Designing a minibinder against a DUF493 domain-containing protein

The target is a DUF493 domain-containing protein from an uncultured Victivallis species, and the sequence used may be a single domain of it. The binding site spans several of its strands, the nearby loops and one side of a helix.

Target sequence: MSEEPMKIRGEELKFPVDWEYRIIVDAAREENVRKEVEGCLRSHGISPTIHEGLHSGGGKYRTLKVPVTLLDRGMMDSLSADLAKIEGVKFLL

Starting binder, a 66-residue design with three helices: PPPSEPLLAYVRAAGKTNKKEFIRYLRKQIQKLERLIKEVDGDIRKELEQALKILKEVLKEEEESN

Here is the predicted structure of the unmutated complex.
């Protein structure tokens, strides 16, 4: 059995790092958000992989899971900022 | 599959450049997350509540450092 998940103490990320974005989106806008995310990933040199995650109980929201390998801090910061401003994204985890 | 590990790593990396701006960022994200949690249920809500807990713990740690 593995140990507790990584603690939130001041440990620094070591790049490259495998990361899975969890993007909460309006279900009605999912297709457009998916296209925007793909474009965003390609602009950063990433071959897009987007998985459908959890749904809200009423179906209003969806989670897109986007695994990426982040090469450095600059890539992480710019990609996260670009993803967060896509119309229809309610929250980026 | 540990869903919280990528979130934790992201939050810690985001906070390394400017403590004051990071605290402001965390507070904004916490407010946004608290509002969203009220609109969801089921497994999405549980995932968001875990993320909220992590953000609050990071915020507390940042406010208590120095």
């Amino acid at each position: 059995m593995s140990e507790e998940p990584m603690k939130i103490r001041g440990e620094e990320l070591k790049f490259p790092v495998d990361w899975e974005y969890r993007i909460i989106v309006d279900a009605a806008r999912e297709e457009n958000v998916r296209k925007e995310v793909e474009g965003c990933l390609r602009s950063h040199g990433i071959s897009p992989t987007i998985h459908e995650g959890l749904h809200s109980g009423g179906g209003k929201y969806r989670t897109l899971k986007v695994p990426v390998t982040l090469l450095d801090r600059g890539m992480m910061d710019s990609l996260s900022a670009d993803l967060a401003k896509i119309e229809g994204v309610k929250f980026l985890l | 599959p540990p869903p919280s590990e990528p979130l934790l790593a992201y939050v810690r990396a985001a906070g390394k450049t400017n403590k004051k701006e990071f605290i402001r960022y965390l507070r904004k994200q916490i407010q946004k997350l608290e509002r969203l949690i009220k609109e969801v249920d089921g497994d999405i809500r549980k995932e968001l509540e875990q993320a909220l807990k992590i953000l609050k713990e990071v915020l507390k740690e940042e406010e208590e450092s120095n």

Every structure and binding outcome here comes from computation, and none has been measured. Each mutant is made from the baseline, meaning the best design so far, and is compared with it. All replacements are in the binder.

1. Is the predicted effect of Y10F on affinity enhancing, neutral or detrimental? Neutral. In the binder's first helix, Tyr10 rests against the target's Trp19 and Met76. Phenylalanine keeps both contacts and adds target Tyr21, while binder Leu48 loses touch with target Leu93. The ring appears to matter more than the hydroxyl. The starting design remains the baseline.

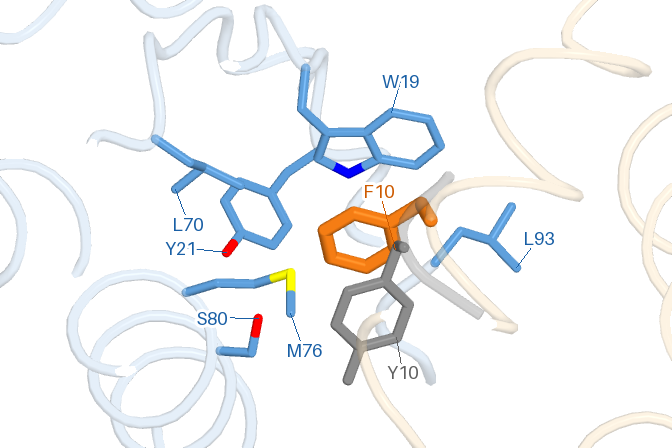
Y10F is shown with the old side chain in gray, the new one in orange and target residues, including Trp19, Tyr21 and Met76, in blue. Each close-up shows one of several predicted models, with close polar atoms joined by dashes; some don't hold up in repeat predictions, and the text doesn't count them.

2. Is any binding penalty or bonus predicted from E39R? A penalty. Glu39, in the binder's second helix, forms a salt bridge with target Lys60, and both hydrogen-bonds to and lies against target Tyr61. The mutant cannot be placed reliably on the target, so its contacts are unknown, but reversing the charge beside a lysine plausibly turns attraction into repulsion. Glu39 stays.

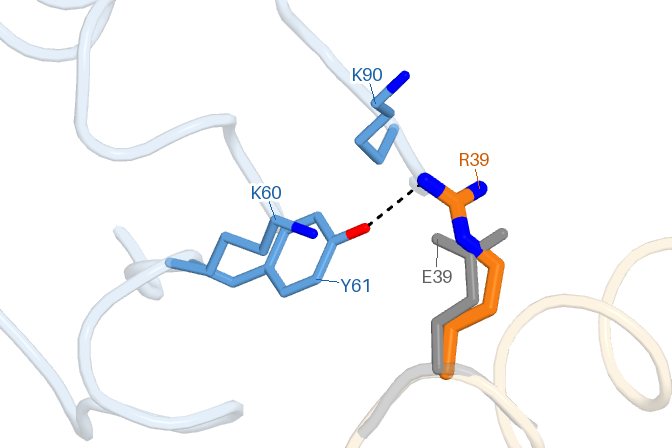
E39R is shown beside the target's Lys60, Tyr61 and Lys90.

3. In which direction does A9E push predicted binding? Downward. Ala9, in the binder's first helix, only grazes target Leu13, and with glutamate there no dependable bound arrangement emerges. A negative charge may be unwelcome next to that nonpolar side chain, though there are no new contacts to confirm it. The baseline is unchanged.

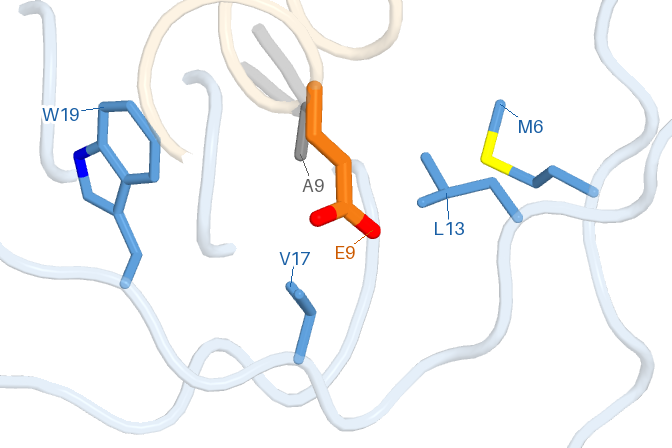
A9E is shown with the target's Met6, Leu13, Val17 and Trp19.

4. Were the binder to carry S4W, L33Y and I44V, how would it be expected to fare? Likely worse than the baseline. Ser4, in the first helix, has no stable target partner. Leu33, in the second, meets target Phe91, and Ile44, in the third, lies against target Leu54, His55 and Ser56. The mutant's position on the target is uncertain, and no single replacement can be blamed. All three are dropped.

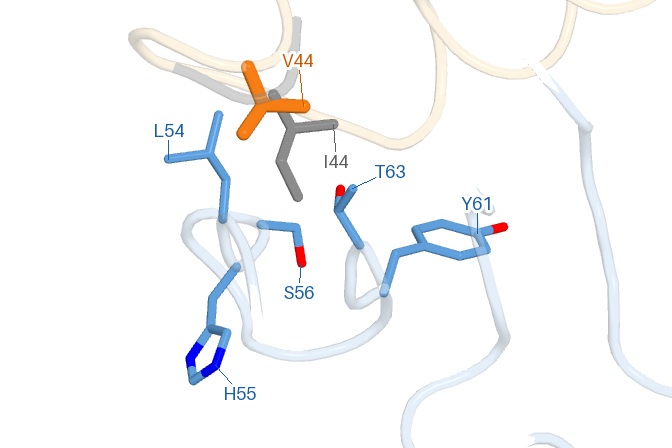
I44V is shown near target Leu54, His55, Ser56 and Tyr61, with the mutant overlaid on the earlier design's pose.

5. How would you classify the modelled effect of A14R on affinity: enhancing, neutral or detrimental? Enhancing. Ala14, at the end of the binder's first helix, scarcely reaches target Arg73 and Met76. Arginine lies against Met76 and hydrogen-bonds to the backbone of target Leu93, suggesting that its length and polar tip are both useful. Elsewhere, binder Tyr10, Lys16 and Gln29 gain contacts, while Leu8, Ile44 and Leu48 give some up. A14R joins the baseline.

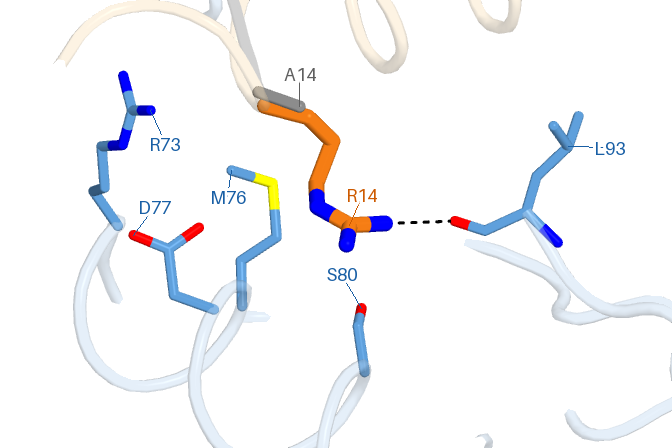
A14R is shown among the target's Arg73, Met76, Asp77, Ser80 and Leu93.

6. Does K32R bring any computed binding penalty or bonus? It brings a penalty. Lys32, in the binder's second helix, leans on target Phe91, whereas arginine hydrogen-bonds to the backbone of target Lys90. The binder shifts, and its Tyr10, Ala13 and Arg14 lose their packing with target Leu93, Leu13 and Met76, respectively. Although the charge is conserved, the new bond seems to come at the first helix's expense. Lys32 is retained.

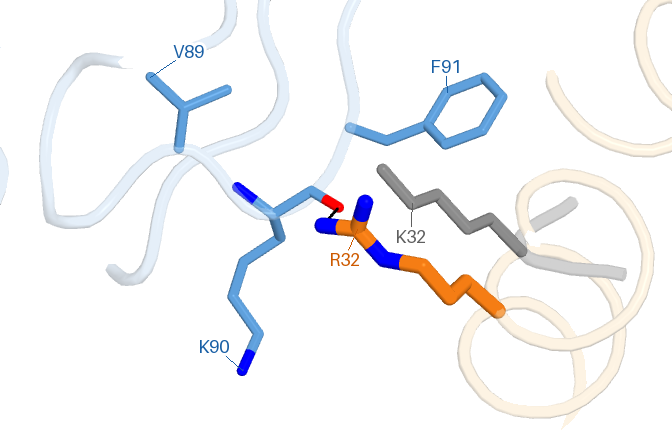
K32R is shown next to the target's Val89, Lys90 and Phe91.

7. Which way does I44M move modelled binding? Upward. In the current baseline, Ile44 of the third helix touches target Leu54 and Ser56. Methionine keeps these and also reaches His55, Tyr61 and Arg62, probably because a longer, unbranched chain fits farther in between the target's loop and strands. Binder Gly15 also gains a backbone hydrogen bond to target Arg73, as binder Lys16 loses its contact there. I44M is carried forward.

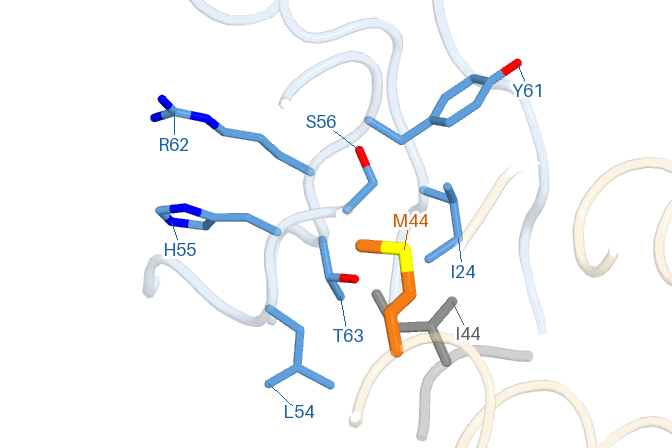
I44M is shown with the target's Leu54, His55, Ser56, Tyr61 and Arg62.

8. If the binder carried M44A, how would its predicted binding compare with the baseline? It would likely be far worse. Alanine gives up methionine's broad packing and merely brushes target Ser56 and Thr63, presumably leaving a hollow. Among other changes, binder Val40 parts from target Ser56, and binder Glu47 switches its salt bridge from target Arg22 to Lys65. Met44 stays.

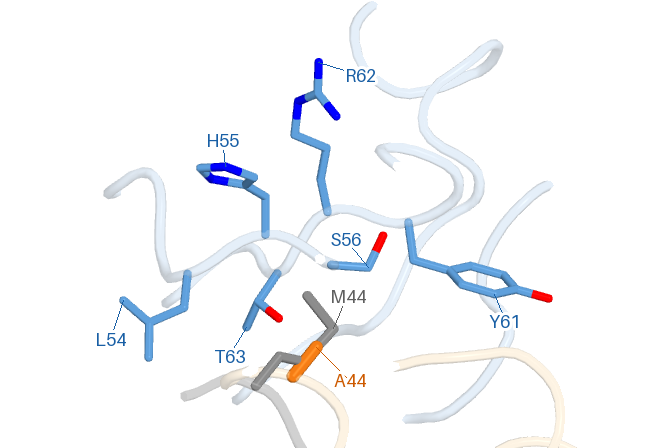
M44A is shown with the target's Leu54, Ser56, Tyr61 and Thr63.

9. Taken together, are L36I, D41H and M44A enhancing, neutral or detrimental to computed affinity? Detrimental. In the second helix, Ile36 keeps leucine's contacts with target Ile24, Tyr61 and Phe91 and adds Lys90. In the following loop, Asp41's hydrogen bond to the backbone of target Gly57 gives way to a bond between the backbones of His41 and target Ser56. Of methionine's partners, Ala44 retains only target Leu54, and binder Glu39, Val40 and Asp43 lose contacts too. M44A is the likely culprit, given its effect alone. None of the three is kept.

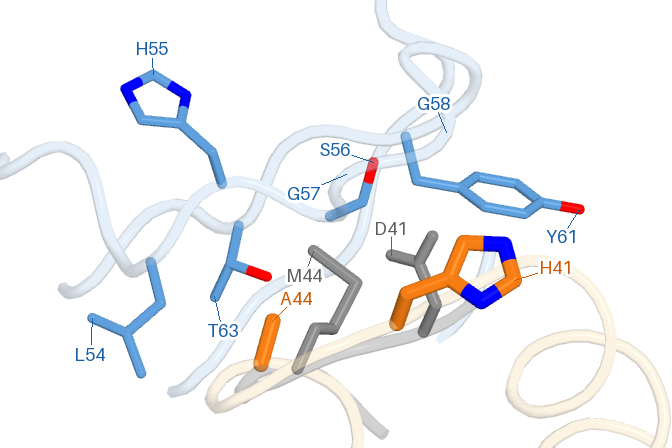
M44A and D41H are shown along target Leu54 to Gly58, with Tyr61 and Thr63.

10. Is any binding penalty expected from E39W? Yes, a large one. Tryptophan still lies against target Tyr61, but the hydrogen bond to that residue and the salt bridge with target Lys60 are gone. Since arginine also fares poorly at this second-helix position, the site seems to need glutamate's carboxylate, and bulk is no substitute. The baseline keeps Glu39.

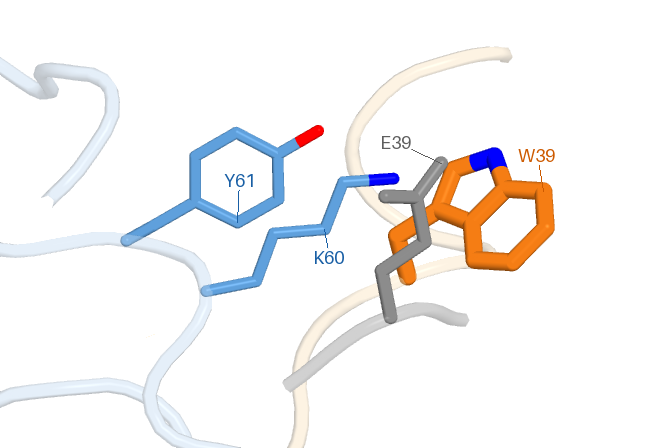
E39W is shown beside the target's Lys60 and Tyr61.

11. In which direction does E57Q push computed binding? Upward. Neither glutamate nor glutamine at this third-helix position makes lasting contact with the target. The replacement removes a negative charge, and the hydrogen bond from binder Arg14 to the backbone of target Leu93, which comes and goes between models, is seen again. The contacts offer no direct explanation for the gain. E57Q enters the baseline.

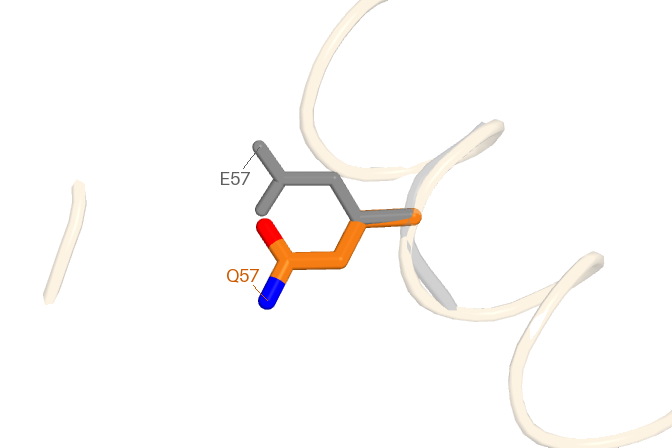
E57Q is shown with the old binder overlaid on the new pose and no target residue near enough to draw.

12. Were the binder to carry A9R, A13S and L55Y, how would it fare in the predictions? Likely better than the baseline. In the first helix, Arg9 lies along target Glu11, Glu12 and Leu13, a loop that alanine hardly reaches. That acidic stretch may favor a positive charge, which would also fit the A9E result. Ser13 keeps alanine's contacts with target Leu13, Met76 and Arg73 and adds a hydrogen bond to the Leu13 backbone. In the third helix, Tyr55 meets target Phe91, whereas leucine touches Leu93. Binder Pro6 and Tyr10 gain packing, although Tyr10 and Arg14 let go of target Leu93. The credit cannot be divided, and all three replacements are carried forward.

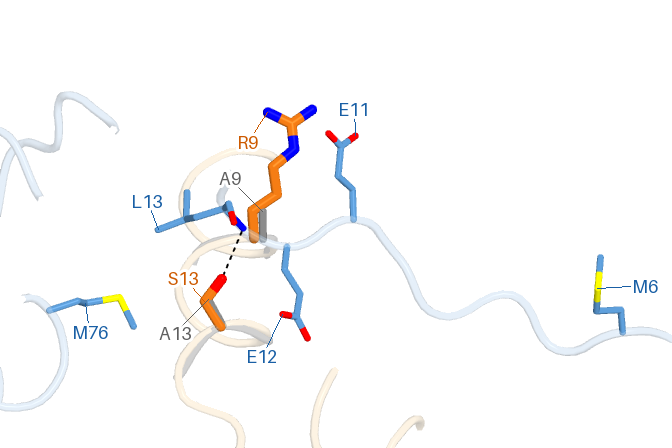
A13S and A9R are shown with the target's Glu11, Glu12, Leu13 and Met76.

13. Does P6A count as enhancing, neutral or detrimental for predicted affinity? Neutral. Proline and alanine at this early position in the first helix both sit against target Trp19, so a small nonpolar side chain appears to be enough. The baseline keeps Pro6.

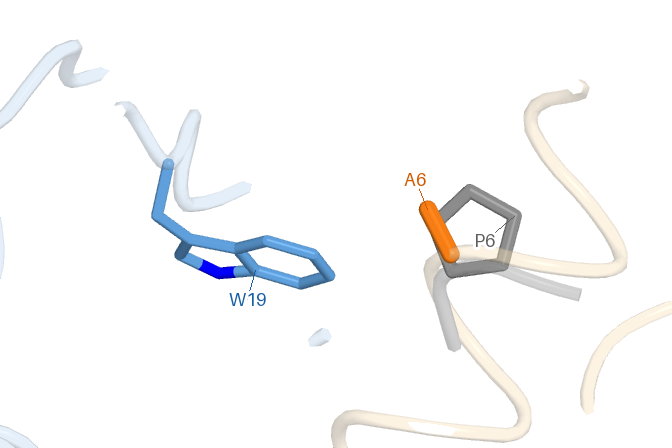
P6A is shown next to the target's Trp19.

14. Do R12V, E47Q and E64A together bring any modelled binding penalty or bonus? A penalty. Arg12, in the first helix, touches target Gly10 and hydrogen-bonds to the backbone of target Glu11, and valine does neither. In the third helix, Gln47 keeps the contact with target Leu93 and adds Leu54 but lacks glutamate's salt bridge with target Arg22. Position 64 has no regular partner in either form. Binder Arg9 also loses target Glu12. The missing polar bonds are plausible causes, though neither is tested alone. The baseline stands.

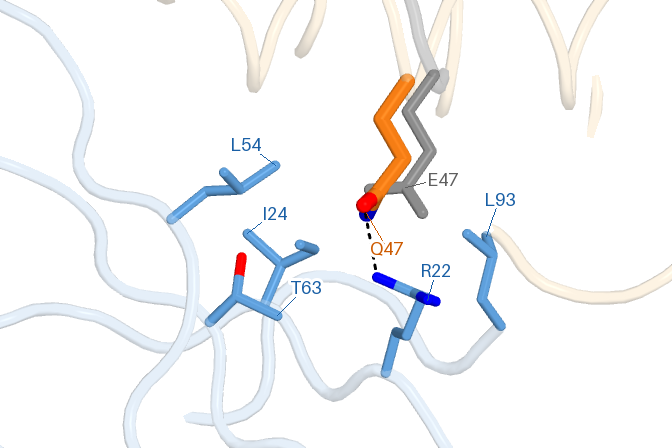
E47Q is shown among the target's Arg22, Ile24, Leu54, Thr63 and Leu93.

15. Where does Y10F push predicted binding when made on the current baseline? Nowhere; it stays about level. Binder Tyr10 now hydrogen-bonds to target Ser80 and nestles against target Leu13, Trp19, Tyr21 and Met76. Phenylalanine loses the bond but preserves the packing, again suggesting that the ring does most of the work. Tyr10 remains.

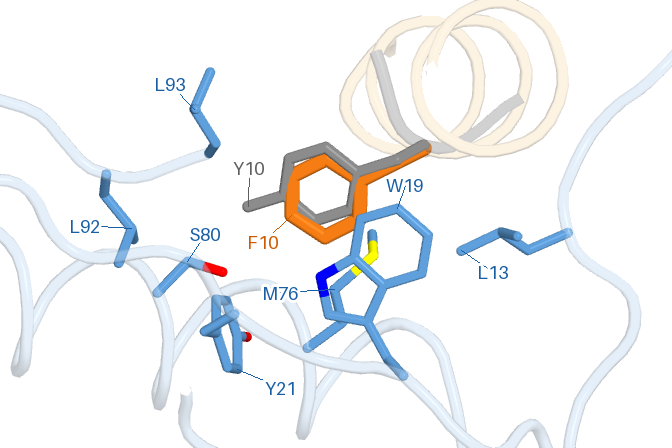
Y10F is shown with the target's Leu13, Trp19, Tyr21, Met76 and Ser80.

16. How would a binder carrying D43E be expected to fare against the target? Likely on par with the baseline. At the start of the third helix, aspartate and glutamate both touch target Leu54. The charge is the same, and the extra length finds no new partner. Asp43 is retained.

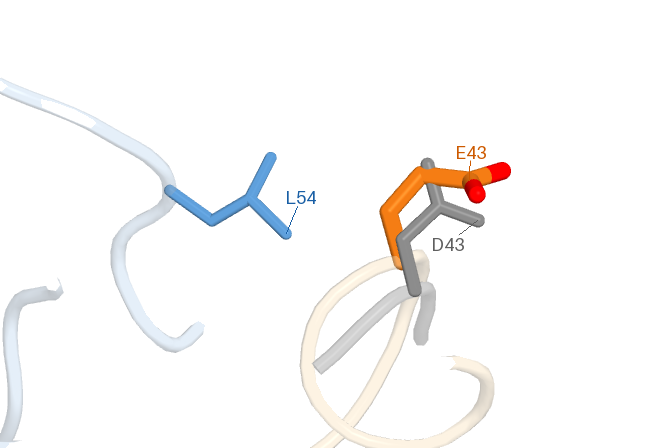
D43E is shown beside the target's Leu54.

17. Is the computed effect of S13L on affinity enhancing, neutral or detrimental? Detrimental. Leucine at this first-helix position keeps the contacts with target Leu13, Met76 and Arg73 and adds Phe15, but it cannot make serine's side-chain hydrogen bond to the target backbone. Binder Arg9, Tyr10 and Arg12 also lose their links to target Glu12, Leu13 and Glu11, respectively, so the larger side chain may crowd that loop away. Ser13 stays.

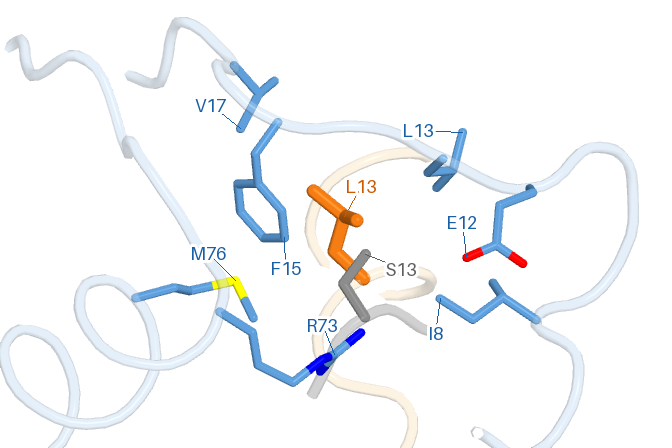
S13L is shown among the target's Glu12, Leu13, Phe15, Arg73 and Met76.

The best design overall is mutant 12, which carries A9R, A13S, A14R, I44M, L55Y and E57Q. It is predicted to bind far better than the starting design, and its interface is modelled with confidence.

Final sequence: PPPSEPLLRYVRSRGKTNKKEFIRYLRKQIQKLERLIKEVDGDMRKELEQALKIYKQVLKEEEESN

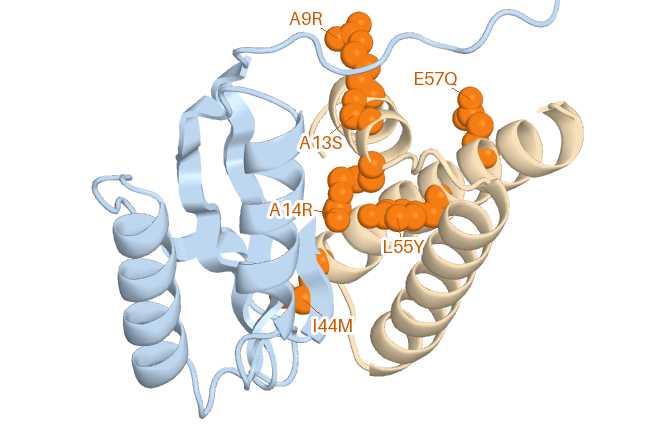
The whole final complex is shown with the target in pale blue, the binder in pale orange and the side chains that differ from the start as orange spheres.

What does this target want from a binder? The predictions most clearly favor a long, flexible nonpolar side chain at binder position 44, where methionine fits between target Leu54 and Tyr61, and a glutamate at position 39 to pair with target Lys60 and Tyr61. Binder Lys32, Leu33, Leu36 and Leu48 cover the strand surface around target Phe91 and Ile24.

In the first helix, the predictions favor an aromatic ring at position 10 and an arginine at 14, which in the final model touches target Met76 and forms a salt bridge with Asp77. Binder Arg9, Arg12 and a small, hydrogen-bonding Ser13 hold the target loop from Gly10 to Leu13. The support for binder Arg9, Arg12, Glu47 and Tyr55 comes only from combined replacements, and Gln57 is favored for reasons that remain unclear. Positions 6 and 43 tolerate the conservative changes tried.

The models argue against shrinking position 44 to alanine, trading Glu39 for a basic or bulky aromatic residue, and placing glutamate at 9, leucine at 13 or arginine at 32.